User: The target is the Sulfolobus virus coat protein C-terminal domain-containing protein from an unclassified Thermoproteus.
Target sequence: MPKRKAPDNLVGETISRILDRCGVAGPMRATYHGFGRKIWSIAQKHGDQSSINDAIAQYQTHYGANPEILKIITESLLKLNYT
Starting nanobody, numbered sequentially: QVQLQESGGGLVQAGSSLRLACAATGSSFFIIQMGWYRQAPGKQRGMVAIITLTGRTKYADSVKGRFTISRDNAKNTVYLQMNSLKPEDTATYYCHADVLTITPGGTLDYDYWGQGTQVTVSS

Structure prediction before any mutation:
């Protein structure tokens, strides 16, 4: 199934809006941006759900990221990838 | 569109308990905050309890220690456990959700309200 490429600035803006809405401030913003770019890269390479789940677990466990925020970022970026 | 459906209201005696539930349905949305508000005839709608995405809660002083709000993020459902009910708790209880909706162009913010469920506490 072909996917439409979203420009990198839309990816960054989407992540930033989610973080603003969820009240994320300080250094954790960079952590969530790193997560989002990892998810975007997986999606661009037709990565599977297992790779996405591994990224979520990694960021939750090793970086202290909130699992609900990781889920919001994931679903938002996967939807952009299909426009 | 998100739809909120309240359940669990009714007529009970003072001292009784009730559990309200509010289920959110729709696609491509996340609930940032959910809560219960109540309105008695001739009064303005007032906050009863709210719970955030991360689980932080706030309660009206009049219900602290008697009411407990909780959420099940997997079911997009919020609950209000109401113990030691008093006649002054009589009101229509409304579910509210502060919602982030996911679109191909990004995210959008919406507020949704349920249609209300009646709680009547007789003395």
């Amino acid at each position: 199934m072909p996917k439409r490429k979203a420009p990198d600035n839309l990816v960054g803006e989407t992540i930033s809006r989610i973080l603003d809405r969820c009240g994320v401030a300080g250094p954790m913003r960079a952590t969530y941006h790193g997560f989002g770019r990892k998810i975007w890269s997986i999606a661009q390479k037709h990565g599977d759900q297992s790779s996405i789940n591994d990224a979520i677990a990694q960021y939750q466990t090793h970086y202290g990221a909130n699992p609900e925020i990781l889920k919001i970022i994931t679903e938002s970026l996967l939807k952009l990838n299909y426009t | 569109q998100v739809q909120l459906q309240e359940s669990g209201g009714g007529l009970v005696q003072a001292g009784s308990s009730l559990r309200l539930a509010c289920a959110a349905t729709g696609s491509s949305f996340f609930i940032i905050q959910m809560g219960w508000y109540r309105q008695a005839p001739g009064k303005q709608r007032g906050m009863v309890a709210i719970i955030t995405l991360t689980g932080r809660t706030k309660y009206a002083d009049s219900v602290k220690g008697r009411f407990t709000i909780s959420r099940d993020n997997a079911k997009n459902t919020v609950y209000l456990q109401m113990n030691s009910l008093k006649p002054e708790d009589t009101a229509t209880y409304y579910c509210h959700a502060d919602v982030l909706t996911i679109t191909p162009g990004g995210t959008l913010d919406y507020d949704y309200w349920g249609q209300g469920t009646q709680v009547t506490v007789s003395s």

Model: All structures and effects on binding here are computed, with a model scoring each interface, and none is measured.

User: Take three nanobody edits: isoleucine 32 to valine, threonine 54 to serine and aspartate 109 to glutamate. Ile32 lies against target Arg21 and Cys22, Thr54 grazes Asn66, and Asp109 forms a salt bridge with Arg21.

Model: The variant is predicted to be neutral. Its pose is too uncertain to interpret, and the starting nanobody remains the working design.

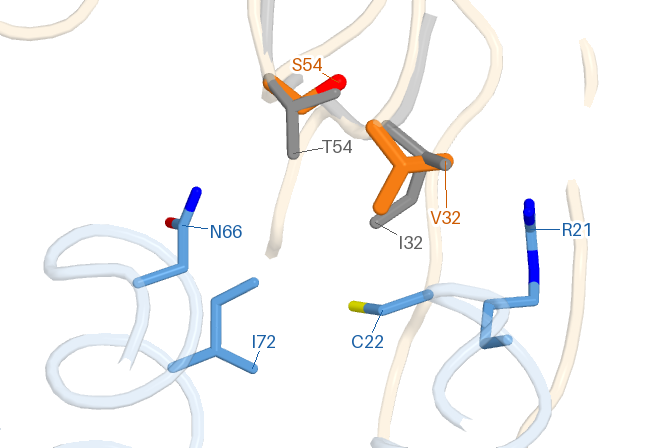
Val32 and Ser54 overlaid on the earlier pose near target Arg21, Cys22 and Asn66, with old side chains gray, new ones orange and target residues blue. Only one of the repeated predictions is pictured each time, with dashes for its possible hydrogen bonds; the text goes by what most predictions agree on, which may be fewer bonds.

User: What about threonine 54 to valine, aspartate 109 to tyrosine and, in CDR3, threonine 103 to serine? Thr103 just brushes target Lys79.

Model: The score is about level, again without a reliable pose. Nothing carries forward.

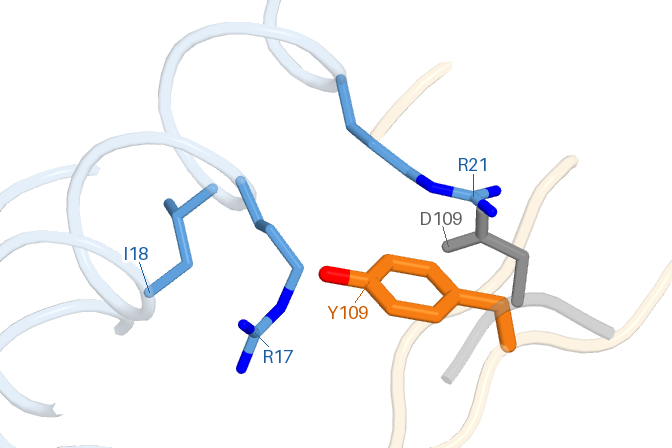
Aspartate 109 to tyrosine, near target Arg17, Ile18 and Arg21.

User: And phenylalanine 30 to tyrosine, aspartate 98 to glutamate and threonine 107 to isoleucine? CDR1's Phe30 rests on target Lys71, Ile72 and Glu75. In CDR3, Asp98 pairs with Arg21 and Thr107 skims Arg17, Ile18 and Ser76.

Model: This variant is superior by the score and becomes the working design. Tyr30 adds a hydrogen bond to target Glu75, Glu98 keeps the salt bridge, Ile107 settles against Ile18, and Leu53 reaches Ile69. The added hydrogen bond and nonpolar contact may both help, but no edit is isolated.

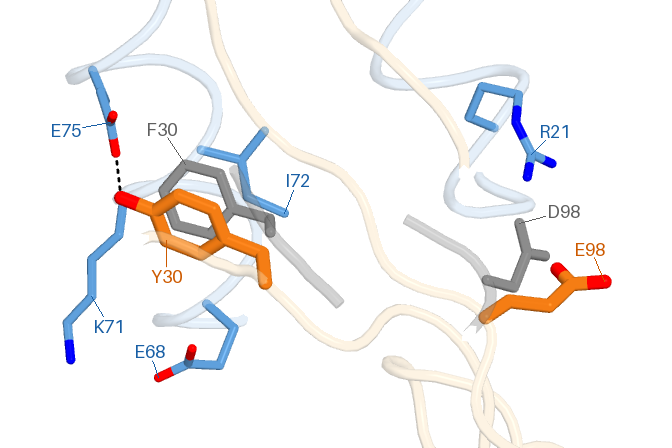
Tyr30 and Glu98 with target Arg21, Lys71, Ile72 and Glu75.

User: In CDR2, try threonine 52 to tyrosine and threonine 54 to serine. Thr52 has no stable contact, while Thr54 grazes target Cys22, Asn66 and Ile69.

Model: The pair is predicted to be beneficial, and both are kept. Tyr52 covers target Cys22 and Gly23, while Ser54 hydrogen-bonds to their backbone and touches Gly23 and Val24. Ile32 also meets Cys22. Glycine leaves this target loop's backbone accessible, which probably suits a flat ring and a small hydroxyl.

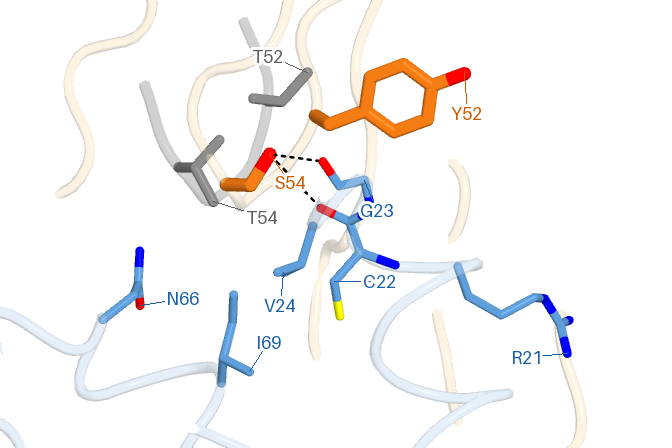
Tyr52 and Ser54 beside target Cys22, Gly23 and Val24.

User: What does tyrosine 52 to asparagine do to that cover over target Cys22 and Gly23?

Model: It is far inferior by the score, so Tyr52 stays. Asparagine hardly reaches either residue, Ile32 loses target Cys22, and Ser54 loses Gly23. The ring seems to support its neighbours' contacts too.

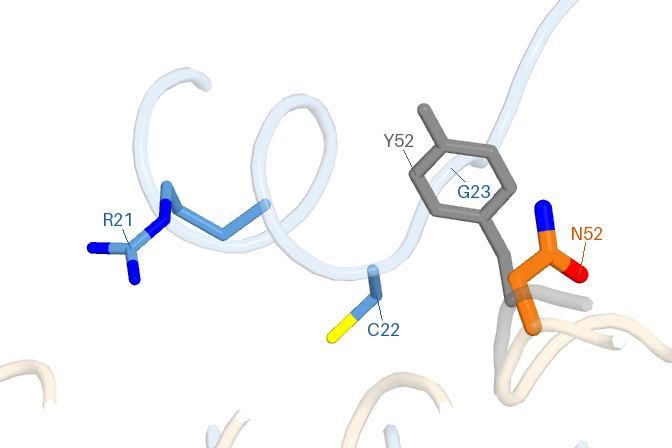
Tyrosine 52 to asparagine, near target Cys22 and Gly23.

User: And serine 54 to leucine, where serine hydrogen-bonds to the target loop?

Model: The edit is predicted to be deleterious. Leucine touches target Val24, Asn66 and Ile69, but the hydrogen bonds vanish, along with contacts from Tyr52 and Ile32. Its bulk may hold CDR2 away from the loop.

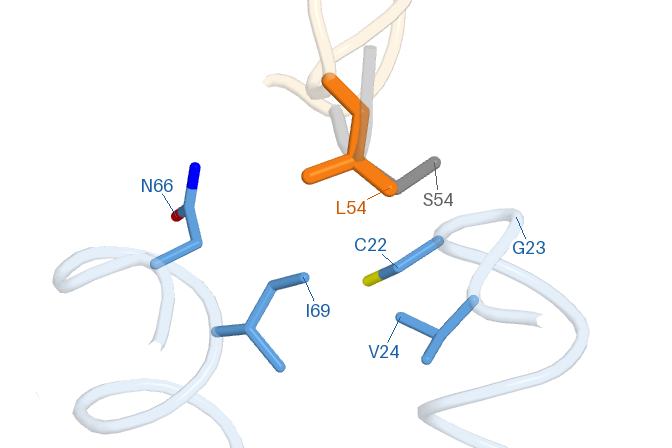
Serine 54 to leucine, among target Cys22, Val24, Asn66 and Ile69.

User: In CDR3, Ile102 sits on target Ile72, Glu75, Ser76 and Lys79, with a backbone hydrogen bond to Lys79. How does isoleucine 102 to leucine fare?

Model: It is inferior by the score. Leucine loses target Ile72 and the hydrogen bond, suggesting that branching near the backbone fits this helix face better.

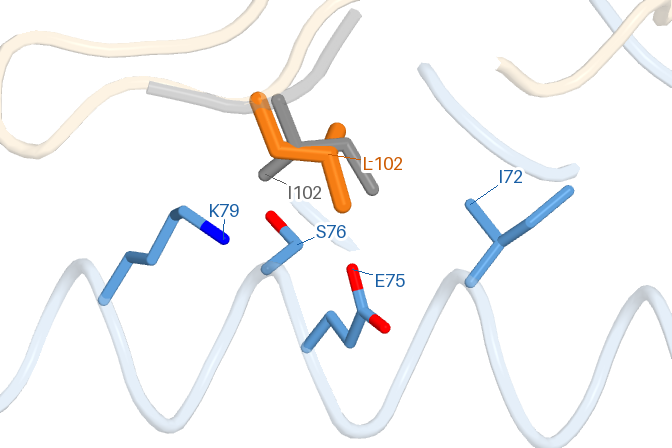
Isoleucine 102 to leucine, against target Ile72, Glu75, Ser76 and Lys79.

User: Then isoleucine 102 to arginine, on the same patch?

Model: That is predicted to be strongly deleterious. Arginine forms a salt bridge with target Glu75 but gives up isoleucine's other contacts, and Ile107 leaves Ile18. An exposed charge pair apparently cannot replace a close nonpolar fit.

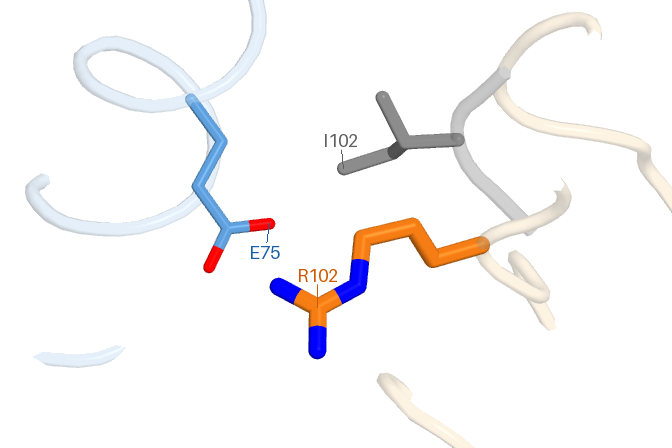
Isoleucine 102 to arginine near target Glu75, with the old binder overlaid on the new pose.

User: Consider tyrosine 52 to phenylalanine, isoleucine 102 to tyrosine and aspartate 109 to serine. The originals contact the target's loop, its helix and Arg21, respectively.

Model: By the score this is inferior, and Ile102 stays, as do the other two. Phe52 still covers target Cys22 and Gly23, but Tyr102 holds only Glu75, and Ser109 replaces the salt bridge with a hydrogen bond. Ile107 shifts from Ile18 to Ser76, and Ser54 loses its fit against Gly23. Several losses could be responsible.

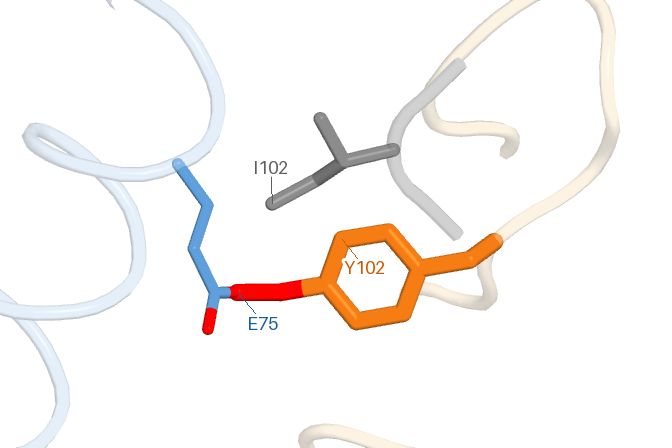
Isoleucine 102 to tyrosine near target Glu75, with the old binder overlaid on the new pose.

User: What about tyrosine 30 to glutamine with isoleucine 107 to tryptophan? Tyr30 touches target Lys71, Ile72 and Glu75, and Ile107 touches Ile18.

Model: Together they are predicted to be deleterious. Trp107 spans target Arg17 and Ile18, but Gln30 retains only Ile72. Losing the ring and its hydrogen bond may be the cost, though tryptophan could contribute.

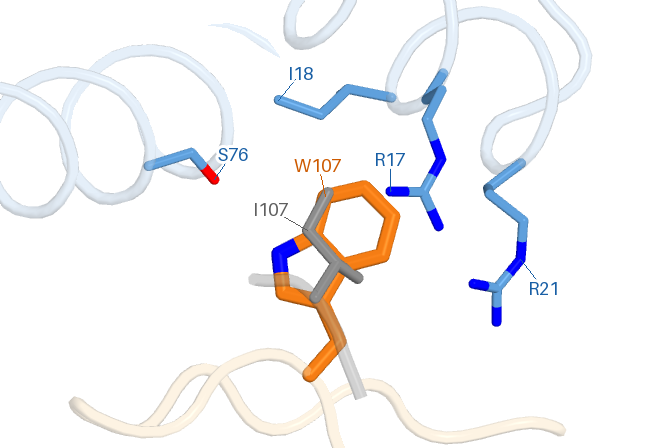
Isoleucine 107 to tryptophan, near target Arg17 and Ile18.

User: CDR2's Leu53 nestles among target Cys22, Glu68 and Ile69, its backbone hydrogen-bonded to Asn66. What of leucine 53 to tyrosine?

Model: The variant is far inferior by the score and has no trustworthy pose. The ring may be too large for this recess, but there are no contacts to confirm that.

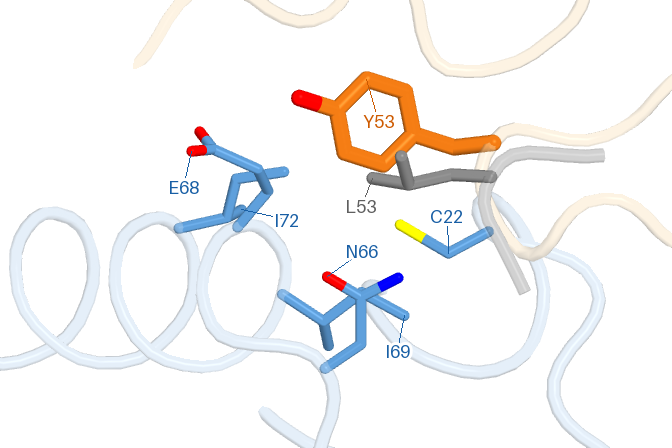
Leucine 53 to tyrosine, near target Cys22, Asn66, Glu68 and Ile69.

User: Suppose tyrosine 52 to asparagine comes with arginine 56 to tyrosine. Tyr52 covers the target loop, and Arg56 brushes Gly23.

Model: This is predicted to be deleterious and is set aside. Asn52 again only grazes the loop, Ile32 and Ser54 lose contacts, and Tyr56 finds no steady partner. A ring at 56 seemingly cannot stand in for one at 52.

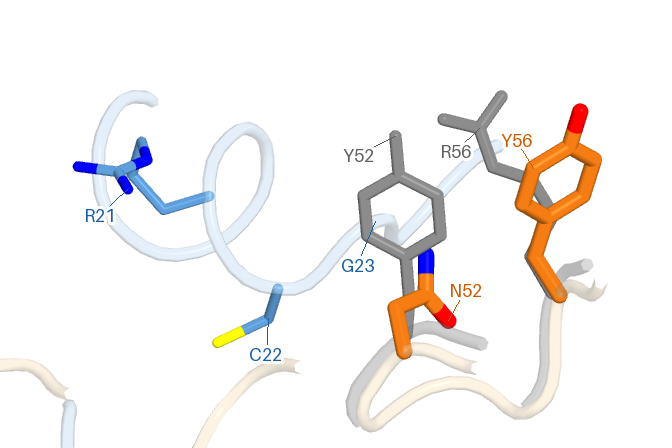
Asn52 and Tyr56 near target Cys22 and Gly23.

User: And isoleucine 32 to valine alone, where CDR1 meets target Arg21 and Cys22?

Model: It is superior by the score and joins the working design. Valine keeps both contacts, and Leu100 now lies against target Arg21, although Ser54 no longer rests on Gly23. The shorter side chain may let Arg21 settle closer to CDR3.

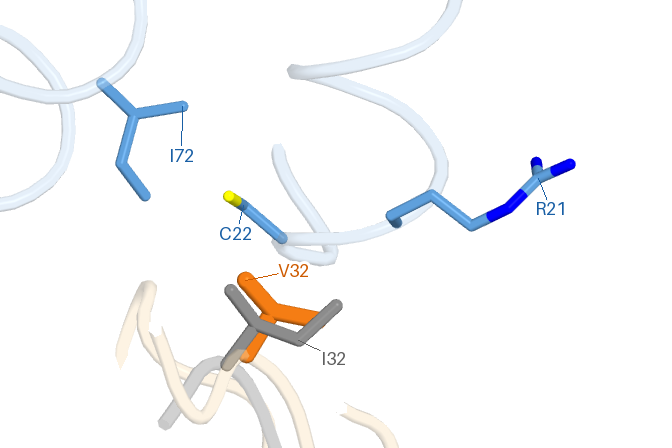
Isoleucine 32 to valine, beside target Arg21 and Cys22.

User: Ser28 in CDR1 has no lasting target contact. What about serine 28 to asparagine?

Model: The edit is predicted to be neutral and is not kept. Asparagine makes no steady contact either, probably explaining the indifference.

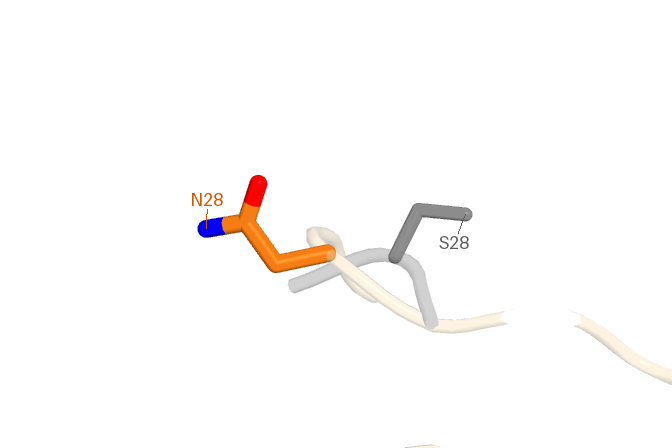
Serine 28 to asparagine, with no target residue close enough to draw.

User: Try tyrosine 30 to valine, leucine 100 to isoleucine and isoleucine 102 to valine. Tyr30 and Ile102 both touch target Ile72 and Glu75, while Leu100 touches Arg21.

Model: The combination is inferior by the score. Val30 loses target Glu75, and Ile100 trades Arg21 for Ile72. Val102 keeps the backbone hydrogen bond to Lys79 but loses Ile72. Smaller side chains may underfill the helix face, though the effects cannot be separated.

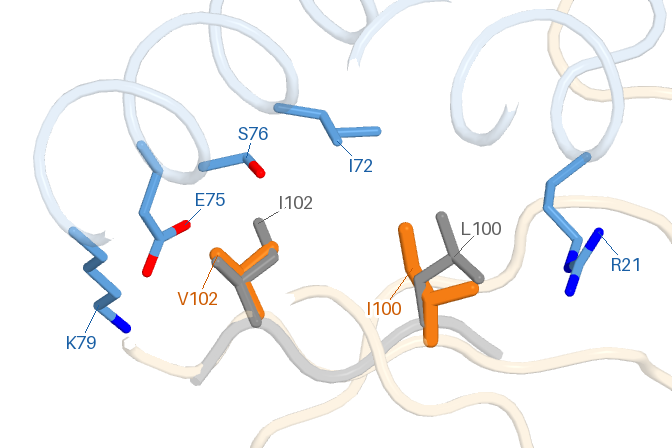
Val102 and Ile100 with target Arg21, Ile72, Glu75 and Lys79.

User: What about serine 54 to glycine with glycine 105 to arginine? Ser54 engages target Cys22, Gly23 and Val24, while Gly105 in CDR3 has no regular partner.

Model: The pair is predicted to be deleterious. Gly54 keeps only the backbone-to-backbone hydrogen bond with target Cys22, and Arg105 gains nothing. The missing hydroxyl is the likelier cause, although it is not isolated.

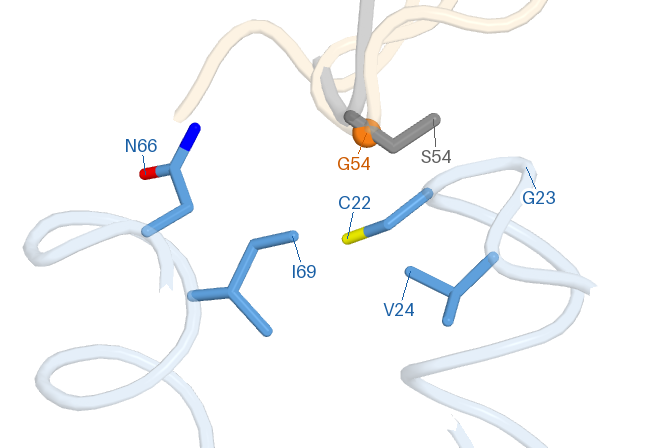
Serine 54 to glycine, beside target Cys22, Gly23 and Val24.

User: And glutamine 33 to lysine in CDR1? Gln33 makes no consistent target contact.

Model: This is predicted to be beneficial and enters the working design. Lys33 has no consistent contact either. Ser54 rests on target Gly23 again, but the contacts do not clearly explain the gain.

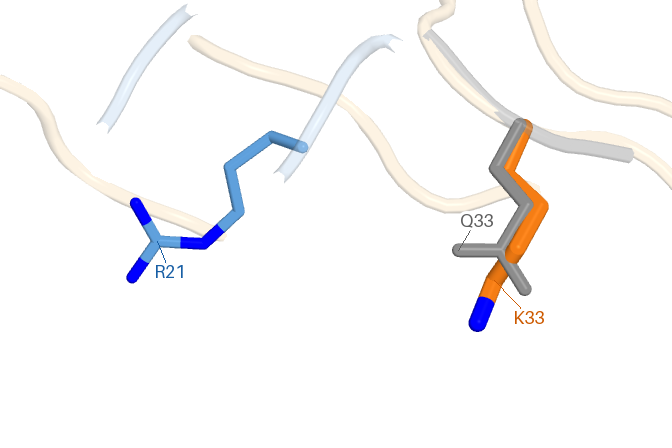
Glutamine 33 to lysine, near target Arg21.

User: Which design is best overall, and what does this target want?

Model: The Lys33 variant is far superior to the start by the score and has a confidently predicted interface. It carries Tyr30, Val32, Lys33, Tyr52, Ser54, Glu98 and Ile107.
Final sequence: QVQLQESGGGLVQAGSSLRLACAATGSSFYIVKMGWYRQAPGKQRGMVAIIYLSGRTKYADSVKGRFTISRDNAKNTVYLQMNSLKPEDTATYYCHAEVLTITPGGILDYDYWGQGTQVTVSS

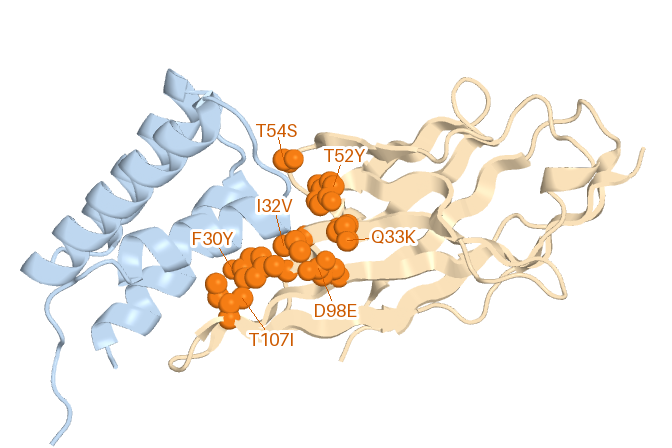
The final complex, with the target pale blue, the binder pale orange and side chains that differ from the start as orange spheres.

At the target's Cys22 to Val24 stretch, the predictions favor a ring at binder position 52, a small hydroxyl at 54 to bond with the backbone, and leucine at 53 tucked toward Ile69. Around target Arg21, they favor acidic residues at 98 and 109, with Val32 and Leu100 alongside. On the target helix from Ile72 to Lys79, the best design has Tyr30 hydrogen-bonding to Glu75 and Ile102 fitting closely, while Ile107 covers Ile18 nearby. Support for 30, 98, 100, 107 and 109 comes only from combined edits, and the preference for Lys33 is unexplained.

The predictions argue against asparagine at 52, tyrosine at 53 and leucine at 54 or 102, and against trading Ile102's nonpolar fit for a salt bridge.